A binder for this zinc ribbon domain-containing protein from a Clostridiaceae bacterium faces a chemically mixed site. Much of the surface is loop, where acidic and basic side chains lie among aromatic rings and exposed peptide groups, and any polar group that gives up its water needs a new partner. No binder described here has been made or tested; all structures and binding effects are computed.

The target sequence is: MSQKYILSCNQCNYSSEFKIGKSSNQEAWIEKLKVQIRENRFGEETRLFLENHPDVKINAFWAVYTCPSCGRIRQRVRMRMESAEKSFAYRNYCDDCGARMAQVSDIMHVHCPSCKQPLIVETF

The starting binder is a nanobody: QVQLVESGGGSVQPGESLRLSCQASGRLSSFVIVAWYRQAPGKQRELVARIAKNGSTEYGDSAWGRFTISRDNTRNTVYLQMTSLNVEDTAVYYCNGELIAPGGDPDIKEYWGRGTQVTVSS

Modelled complex:
């Protein structure tokens, strides 16, 4: 199950909602992800890995990522594919600048992308 | 519709250099990532190099410090400078551009060129 968070800034108008965790129908979501991977929606390296390792097990969940270059905060899929011989960790890139984004390990310590102040975190 | 066109391929001897070019028909700055892939006969396509809009670069194992990717937005072109070429570098080289939608599920849209042949033989 996923948990919702609202991150807001007291100093500017920034406010955004994020979810973290797994789908309520995880098996169906994994099958949807496989379709999306085959359609290149996760990039060529990801598609090639799935194509070449039909025995993969996919572990995926929603996560929050930040861009170390521009400070953008995004909800993305954290995804790993494991086969008997190899593993693949999907890398999330910033939609603005293309920098590799970092998964947030502590949602309580995220900074506003605009004013750089700590964000207020609410759960629902 | 953006198109990507590769050029600069050809036949060279081991140890020589080549520079590949990938020119976008639209705005190159629209792609957040541009990459070079290659595919040798009988092999799977593999990443050679990737350059982000912010200038950061990543290289596949095959590049091993011999190749340099660069981006010139004013010329709408991405380059792959290849040095110390060997016979194992023989492949079709493909330019790839990625647009990434913001938000939940990644929605990468990929654009591919037709490829340019590089042949390294003595």

Residues are numbered sequentially along each chain, not by an antibody scheme. Each candidate derives from the best design so far, called the parent sequence.

The first candidate carries K53E and G104A. In the parent, K53 of CDR2 rests against target C97, while G104 of CDR3 grazes target W62, Q75, R76 and V77. The variant is predicted to be a far worse binder than the parent sequence. It has no reliable bound arrangement, so contacts cannot show whether the charge reversal or the loss of glycine's flexibility is responsible.

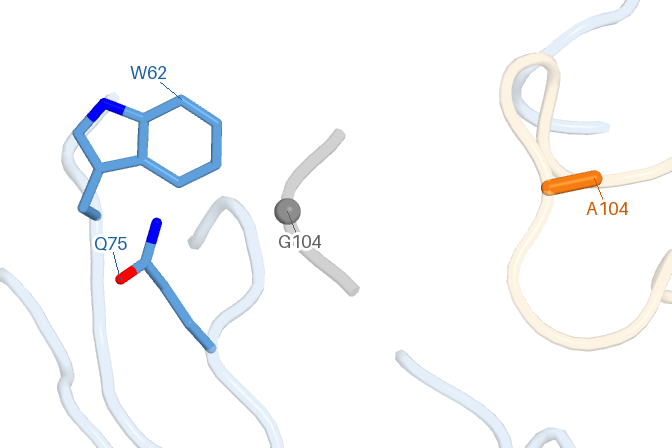
G104A is laid onto the parent's pose near target W62 and Q75, with the old side chain gray, the new one orange and target residues blue. Dashes in these pictures mark polar contacts in a single prediction; the text counts only contacts that most of the models share.

The next candidate combines V32K in CDR1 with D105M in CDR3, replacing residues that lie against target D95 and W62, respectively. These mutations weaken the predicted affinity. The lysine touches target D95 and D96, and the methionine meets target F42, W62 and V77. Both pairings look reasonable, but the binder's framework residues Y37 and L47 lose contact with target E45, which may outweigh the local gains.

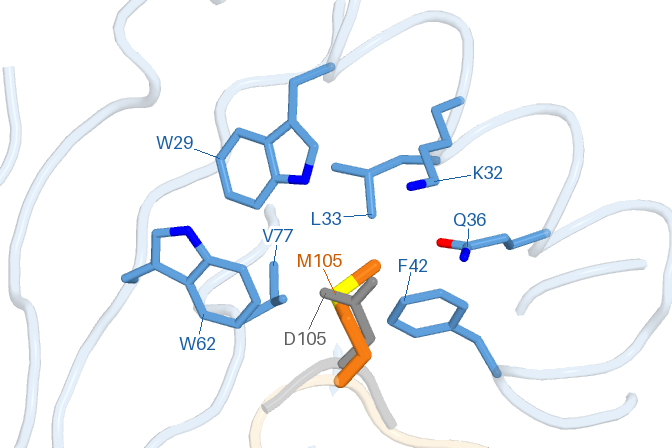
D105M is shown with target W29, K32, L33, Q36, F42, W62 and V77.

P106Y, D107N and I108R alter a continuous stretch of CDR3. The proline sits against target F42, V77 and Y90, and the aspartate forms a salt bridge with target R41. The isoleucine touches target R41 and F42, sharing a backbone hydrogen bond with the former. The computed result is improved binding, and this candidate becomes the parent sequence.

Binder R108 keeps the backbone bond, lies against target F42 and Y93, and hydrogen-bonds to target Y90 and the F42 backbone. Binder Y106 retains contact with target F42, N107 gives up the salt bridge, and E110 gains a hydrogen bond to target N40. Arginine's long stem and polar tip plausibly suit this mixture of rings and peptide groups, although the gain belongs to the mutations jointly.

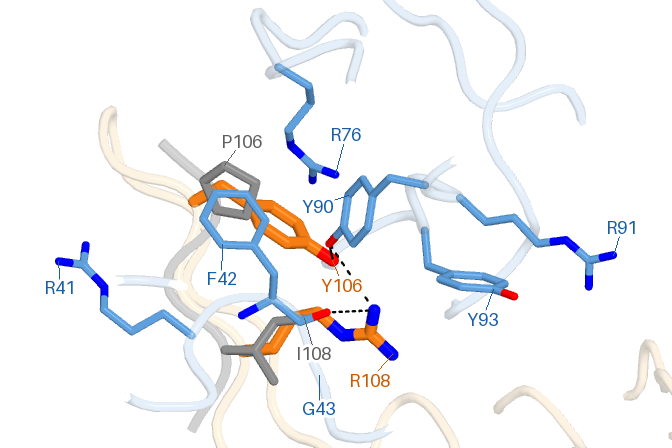
I108R and P106Y are shown with target R41, F42, G43, R76, Y90, R91 and Y93.

R108E changes only the arginine that now engages target R41, F42, Y90 and Y93. In the model, this variant is a far worse binder than the parent sequence. The glutamate finds no lasting partner, and binder Y37, I100 and E110 lose their packing against target E45, Y93 and G43, respectively. This single mutation isolates the importance of position 108. Glutamate is shorter than arginine, cannot donate its hydrogen bonds and lacks the nonpolar bulk of the original isoleucine, which probably explains the poor fit.

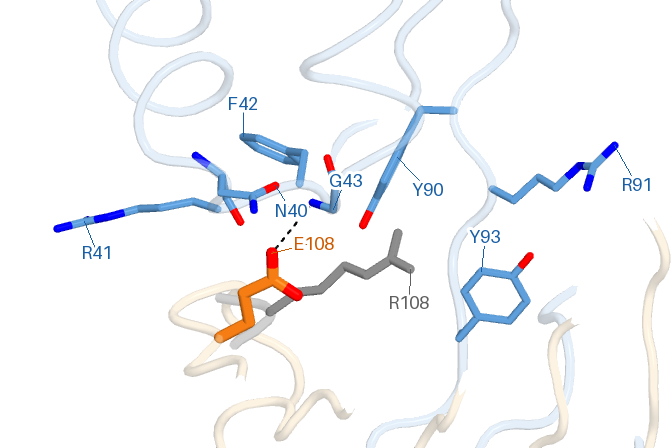
R108E is shown with target N40, R41, F42, G43, Y90, R91 and Y93.

E58R and R108D each reverse a charge. E58 of CDR2 forms a salt bridge with target R91 and a hydrogen bond to target Y93, while binder R108 lies against target F42 and Y93. Expected affinity falls sharply, and no dependable complex emerges. An arginine at 58 could repel target R91, and aspartate at 108 probably shares glutamate's shortcomings.

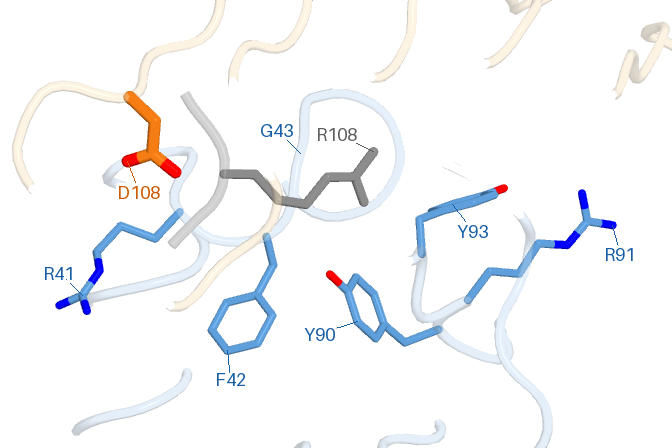
R108D is laid onto the parent's pose among target R41, F42, G43, Y90, R91 and Y93.

Y106P and R108T restore the original proline and put a short, branched residue at 108, replacing side chains that both touch target F42. The predicted outcome is much poorer binding, with the binder's placement uncertain. Proline is compatible with the starting interface, so threonine's limited reach is the likelier cause, though it is not examined alone.

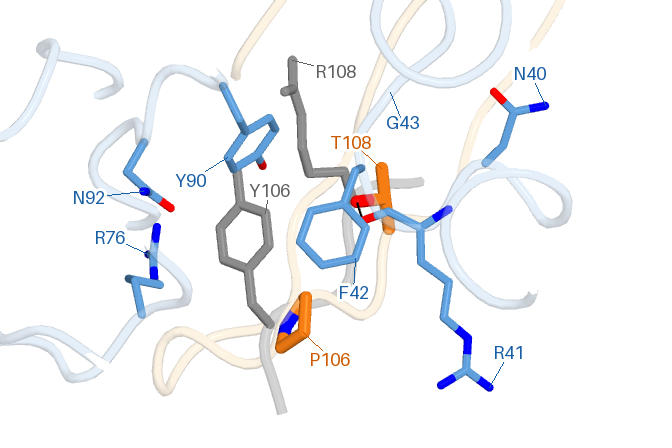
R108T and Y106P are shown with target N40, R41, F42, G43, R76, Y90 and N92.

A101R and D105L change CDR3 residues that only brush target D95 and R41, respectively. The variant is computed to be a worse binder than the parent sequence. The arginine makes no persistent contact, and the leucine merely skims target Q36. Neither larger side chain seems to gain anything, but the contacts do not clearly explain the decline.

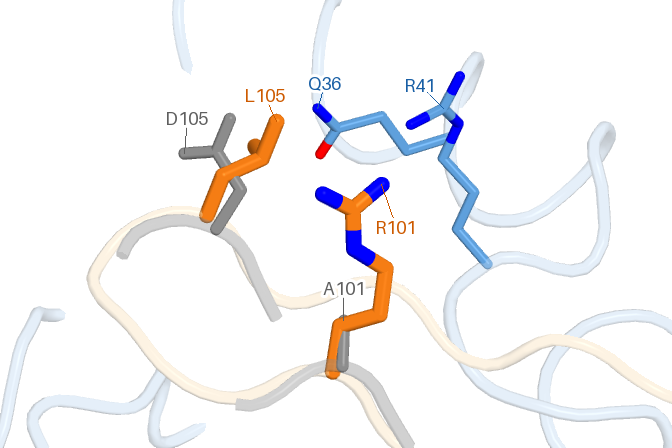
D105L and A101R are shown with target Q36 and R41.

Another candidate carries N54R, N107V and R108W. N54 of CDR2 hydrogen-bonds to target S69 and lies against target C97, pairing with its backbone. Binder N107 grazes target R41, and R108 bonds to target R41, F42 and Y90. The mutations greatly weaken modelled affinity and leave no trustworthy pose. Tryptophan may be too rigid to follow arginine's path, and arginine at 54 may crowd the target loop.

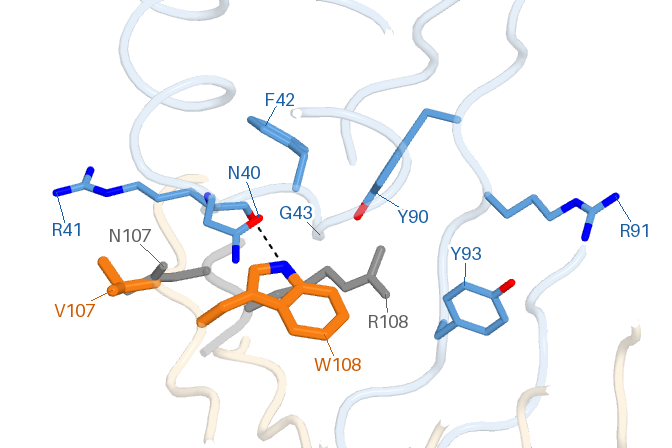
R108W and N107V are shown with target N40, R41, F42, G43, Y90, R91 and Y93.

I33L in CDR1 and I100V in CDR3 exchange one aliphatic residue for another. Both isoleucines press against target Y93, and I100 also meets target D95. The prediction is poorer binding. The leucine keeps target Y93 and adds G98, but the valine leaves the ring and scarcely reaches D95. Binder A101 now touches target Y93 and P102 touches target F42 and G43, while R108 loses its bonds to the target backbone. The smaller residue at 100 may let CDR3 settle into a less favorable position.

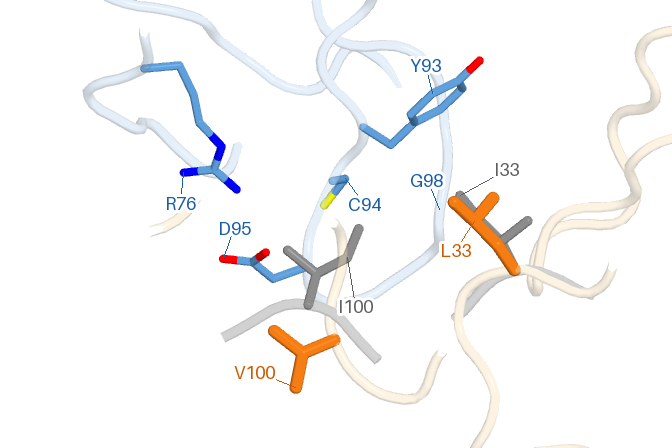
I33L and I100V are shown with target R76, Y93, C94, D95 and G98.

Y106K and R108S replace the tyrosine on target F42 and the arginine spanning target R41, F42, Y90 and Y93. This variant is expected to be a far worse binder than the parent sequence, and its bound geometry is unresolved. Serine is probably too small to span that patch, while lysine brings positive charge toward a region already rich in arginine.

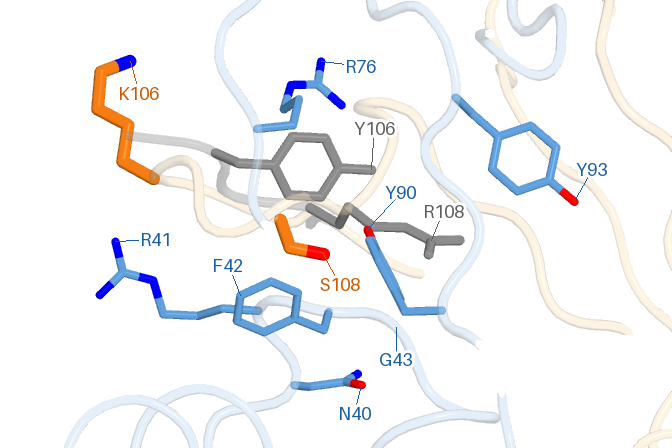
R108S and Y106K are shown with target N40, R41, F42, G43, R76, Y90 and Y93.

P102D places an acid in CDR3, where the proline lightly touches target R74 and D95. The mutation improves predicted affinity and joins the parent sequence. The aspartate forms salt bridges with target R74 and R76, which apparently outweigh its closeness to the like charge of target D95. Binder I33 also gains contact with target G98, and the backbone of binder Y106 hydrogen-bonds to target R41, so releasing the proline's constraint may contribute.

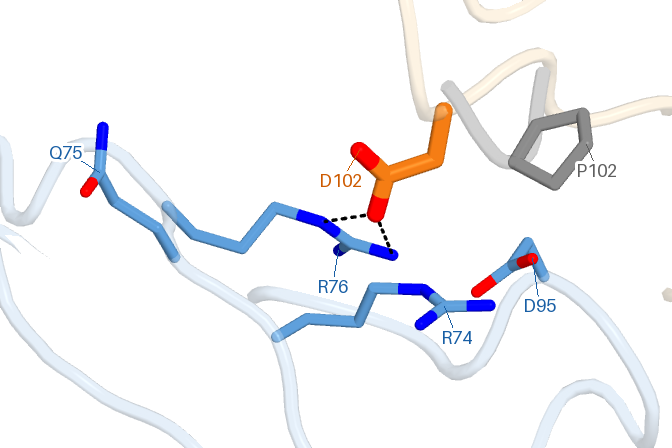
P102D is shown with target R74, Q75, R76 and D95.

N54H, N107Q and R108Y come next. In the parent, N54 bonds to target S69 and C97, N107 leans on target R41, and R108 holds its network around target F42 and Y90. The computed result is much poorer binding, without a credible docked structure. The rings may be unable to reproduce the hydrogen-bond geometry of the residues they replace, but the individual effects cannot be separated.

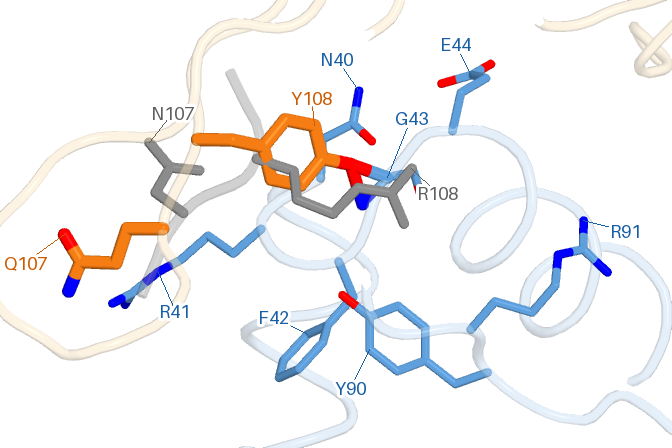
R108Y and N107Q are shown with target N40, R41, F42, G43, E44, Y90 and R91.

A52D and N54T are confined to CDR2, where the alanine sits against target G98 and the asparagine bonds to target S69 and C97. The variant is modelled as a far worse binder than the parent sequence and cannot be placed with confidence. So close to the target backbone, there may be little room for either a carboxylate or a branched side chain.

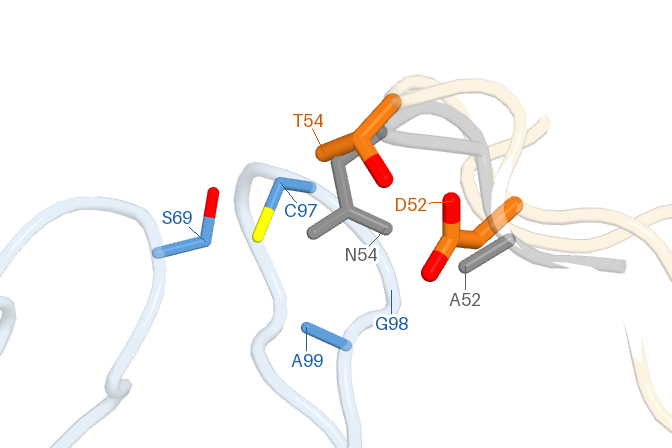
N54T and A52D are shown with target S69, C97, G98 and A99.

V32A, N54D and D102I involve every CDR. The valine touches target D96, the asparagine bonds to target S69 and C97, and the aspartate pairs with target R74 and R76. Together the mutations greatly weaken predicted affinity, and the complex is ill defined. Isoleucine cannot keep the salt bridges, which is one likely cost; reduced packing at 32 and a new charge at 54 may add to it.

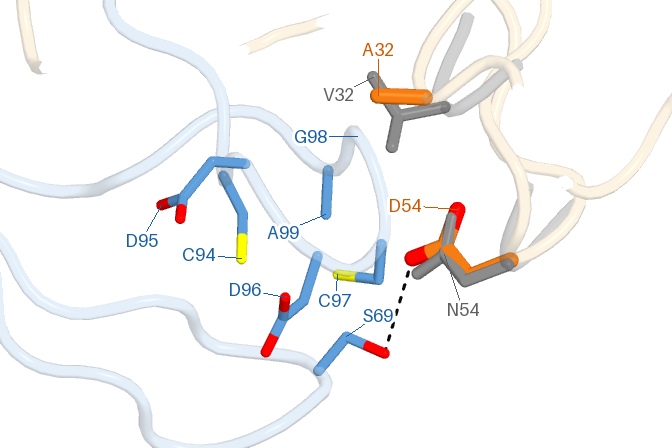
N54D and V32A are shown with target S69 and the loop from C94 to A99.

A52G and G104P remove a methyl group that touches target G98 and stiffen a CDR3 position with no stable target contact. The expected outcome is improved binding, and both mutations enter the parent sequence. The new glycine only grazes target C97 and G98, as the proline does target R41. Elsewhere, binder N54 gains contact with target A99, and binder Y37 with target E44. The benefit may be indirect, arising from a closer fit of CDR2, a more ordered CDR3 or both.

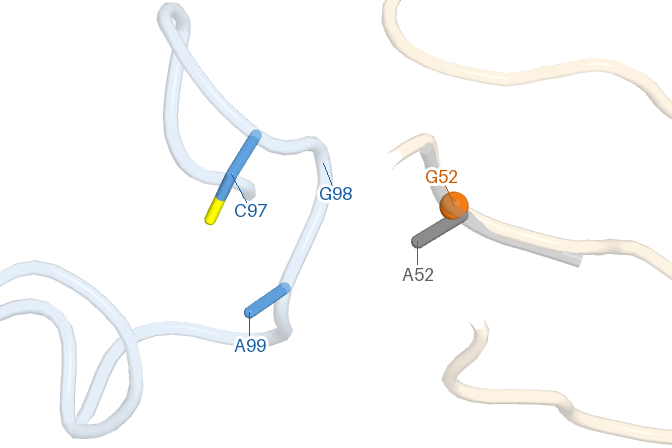
A52G is shown with target C97, G98 and A99.

N54Q and Y106L lengthen an amide and remove a phenol ring. The asparagine touches target C97 and A99 and pairs with the C97 backbone. The tyrosine lies against target F42 and R76 and hydrogen-bonds to target Y90 and, through its backbone, R41. The variant is predicted to be a far worse binder than the parent sequence. The glutamine keeps only the packing against target C97, and the leucine preserves everything but the bond to target Y90. Binder N107 and R108 also lose their packing against target R41 and Y93, respectively, suggesting that both loops fit less precisely.

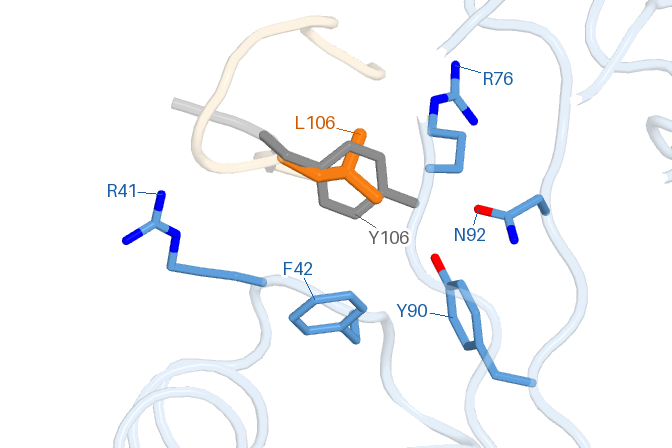
Y106L is shown with target R41, F42, R76, Y90 and N92.

The best design overall carries A52G, P102D, G104P, P106Y, D107N and I108R. It is predicted to bind far better than the starting nanobody, through a confidently modelled interface.

Its sequence is: QVQLVESGGGSVQPGESLRLSCQASGRLSSFVIVAWYRQAPGKQRELVARIGKNGSTEYGDSAWGRFTISRDNTRNTVYLQMTSLNVEDTAVYYCNGELIADGPDYNRKEYWGRGTQVTVSS

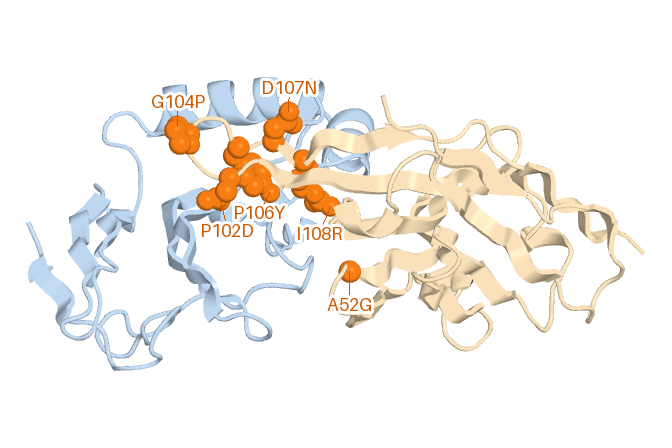
The final complex shows the target in pale blue and the binder in pale orange, with side chains that differ from the start as orange spheres.

The predictions favor a binder that combines aromatic packing with hydrogen bonds to the target's loop backbones. In CDR3, the clearest preferences are arginine at 108, engaging target R41, F42, Y90 and Y93, and aspartate at 102, facing target R74 and R76. Other preferences rest on combined mutations: tyrosine at 106 to reach target F42 and Y90, isoleucines at 33 and 100 against target Y93, glutamate at 58 near target R91 and R100, and proline at 104 together with glycine at 52. Asparagine is favored at 54, beside target C97, while framework Y37, L47 and W112 cover the target helix at E44 and E45.

The same predictions argue against an acid at 108, and every candidate with a short polar or aromatic residue there also fares much worse, as does every candidate that replaces binder N54. They also discourage adding side-chain contacts at the expense of existing backbone bonds or framework packing.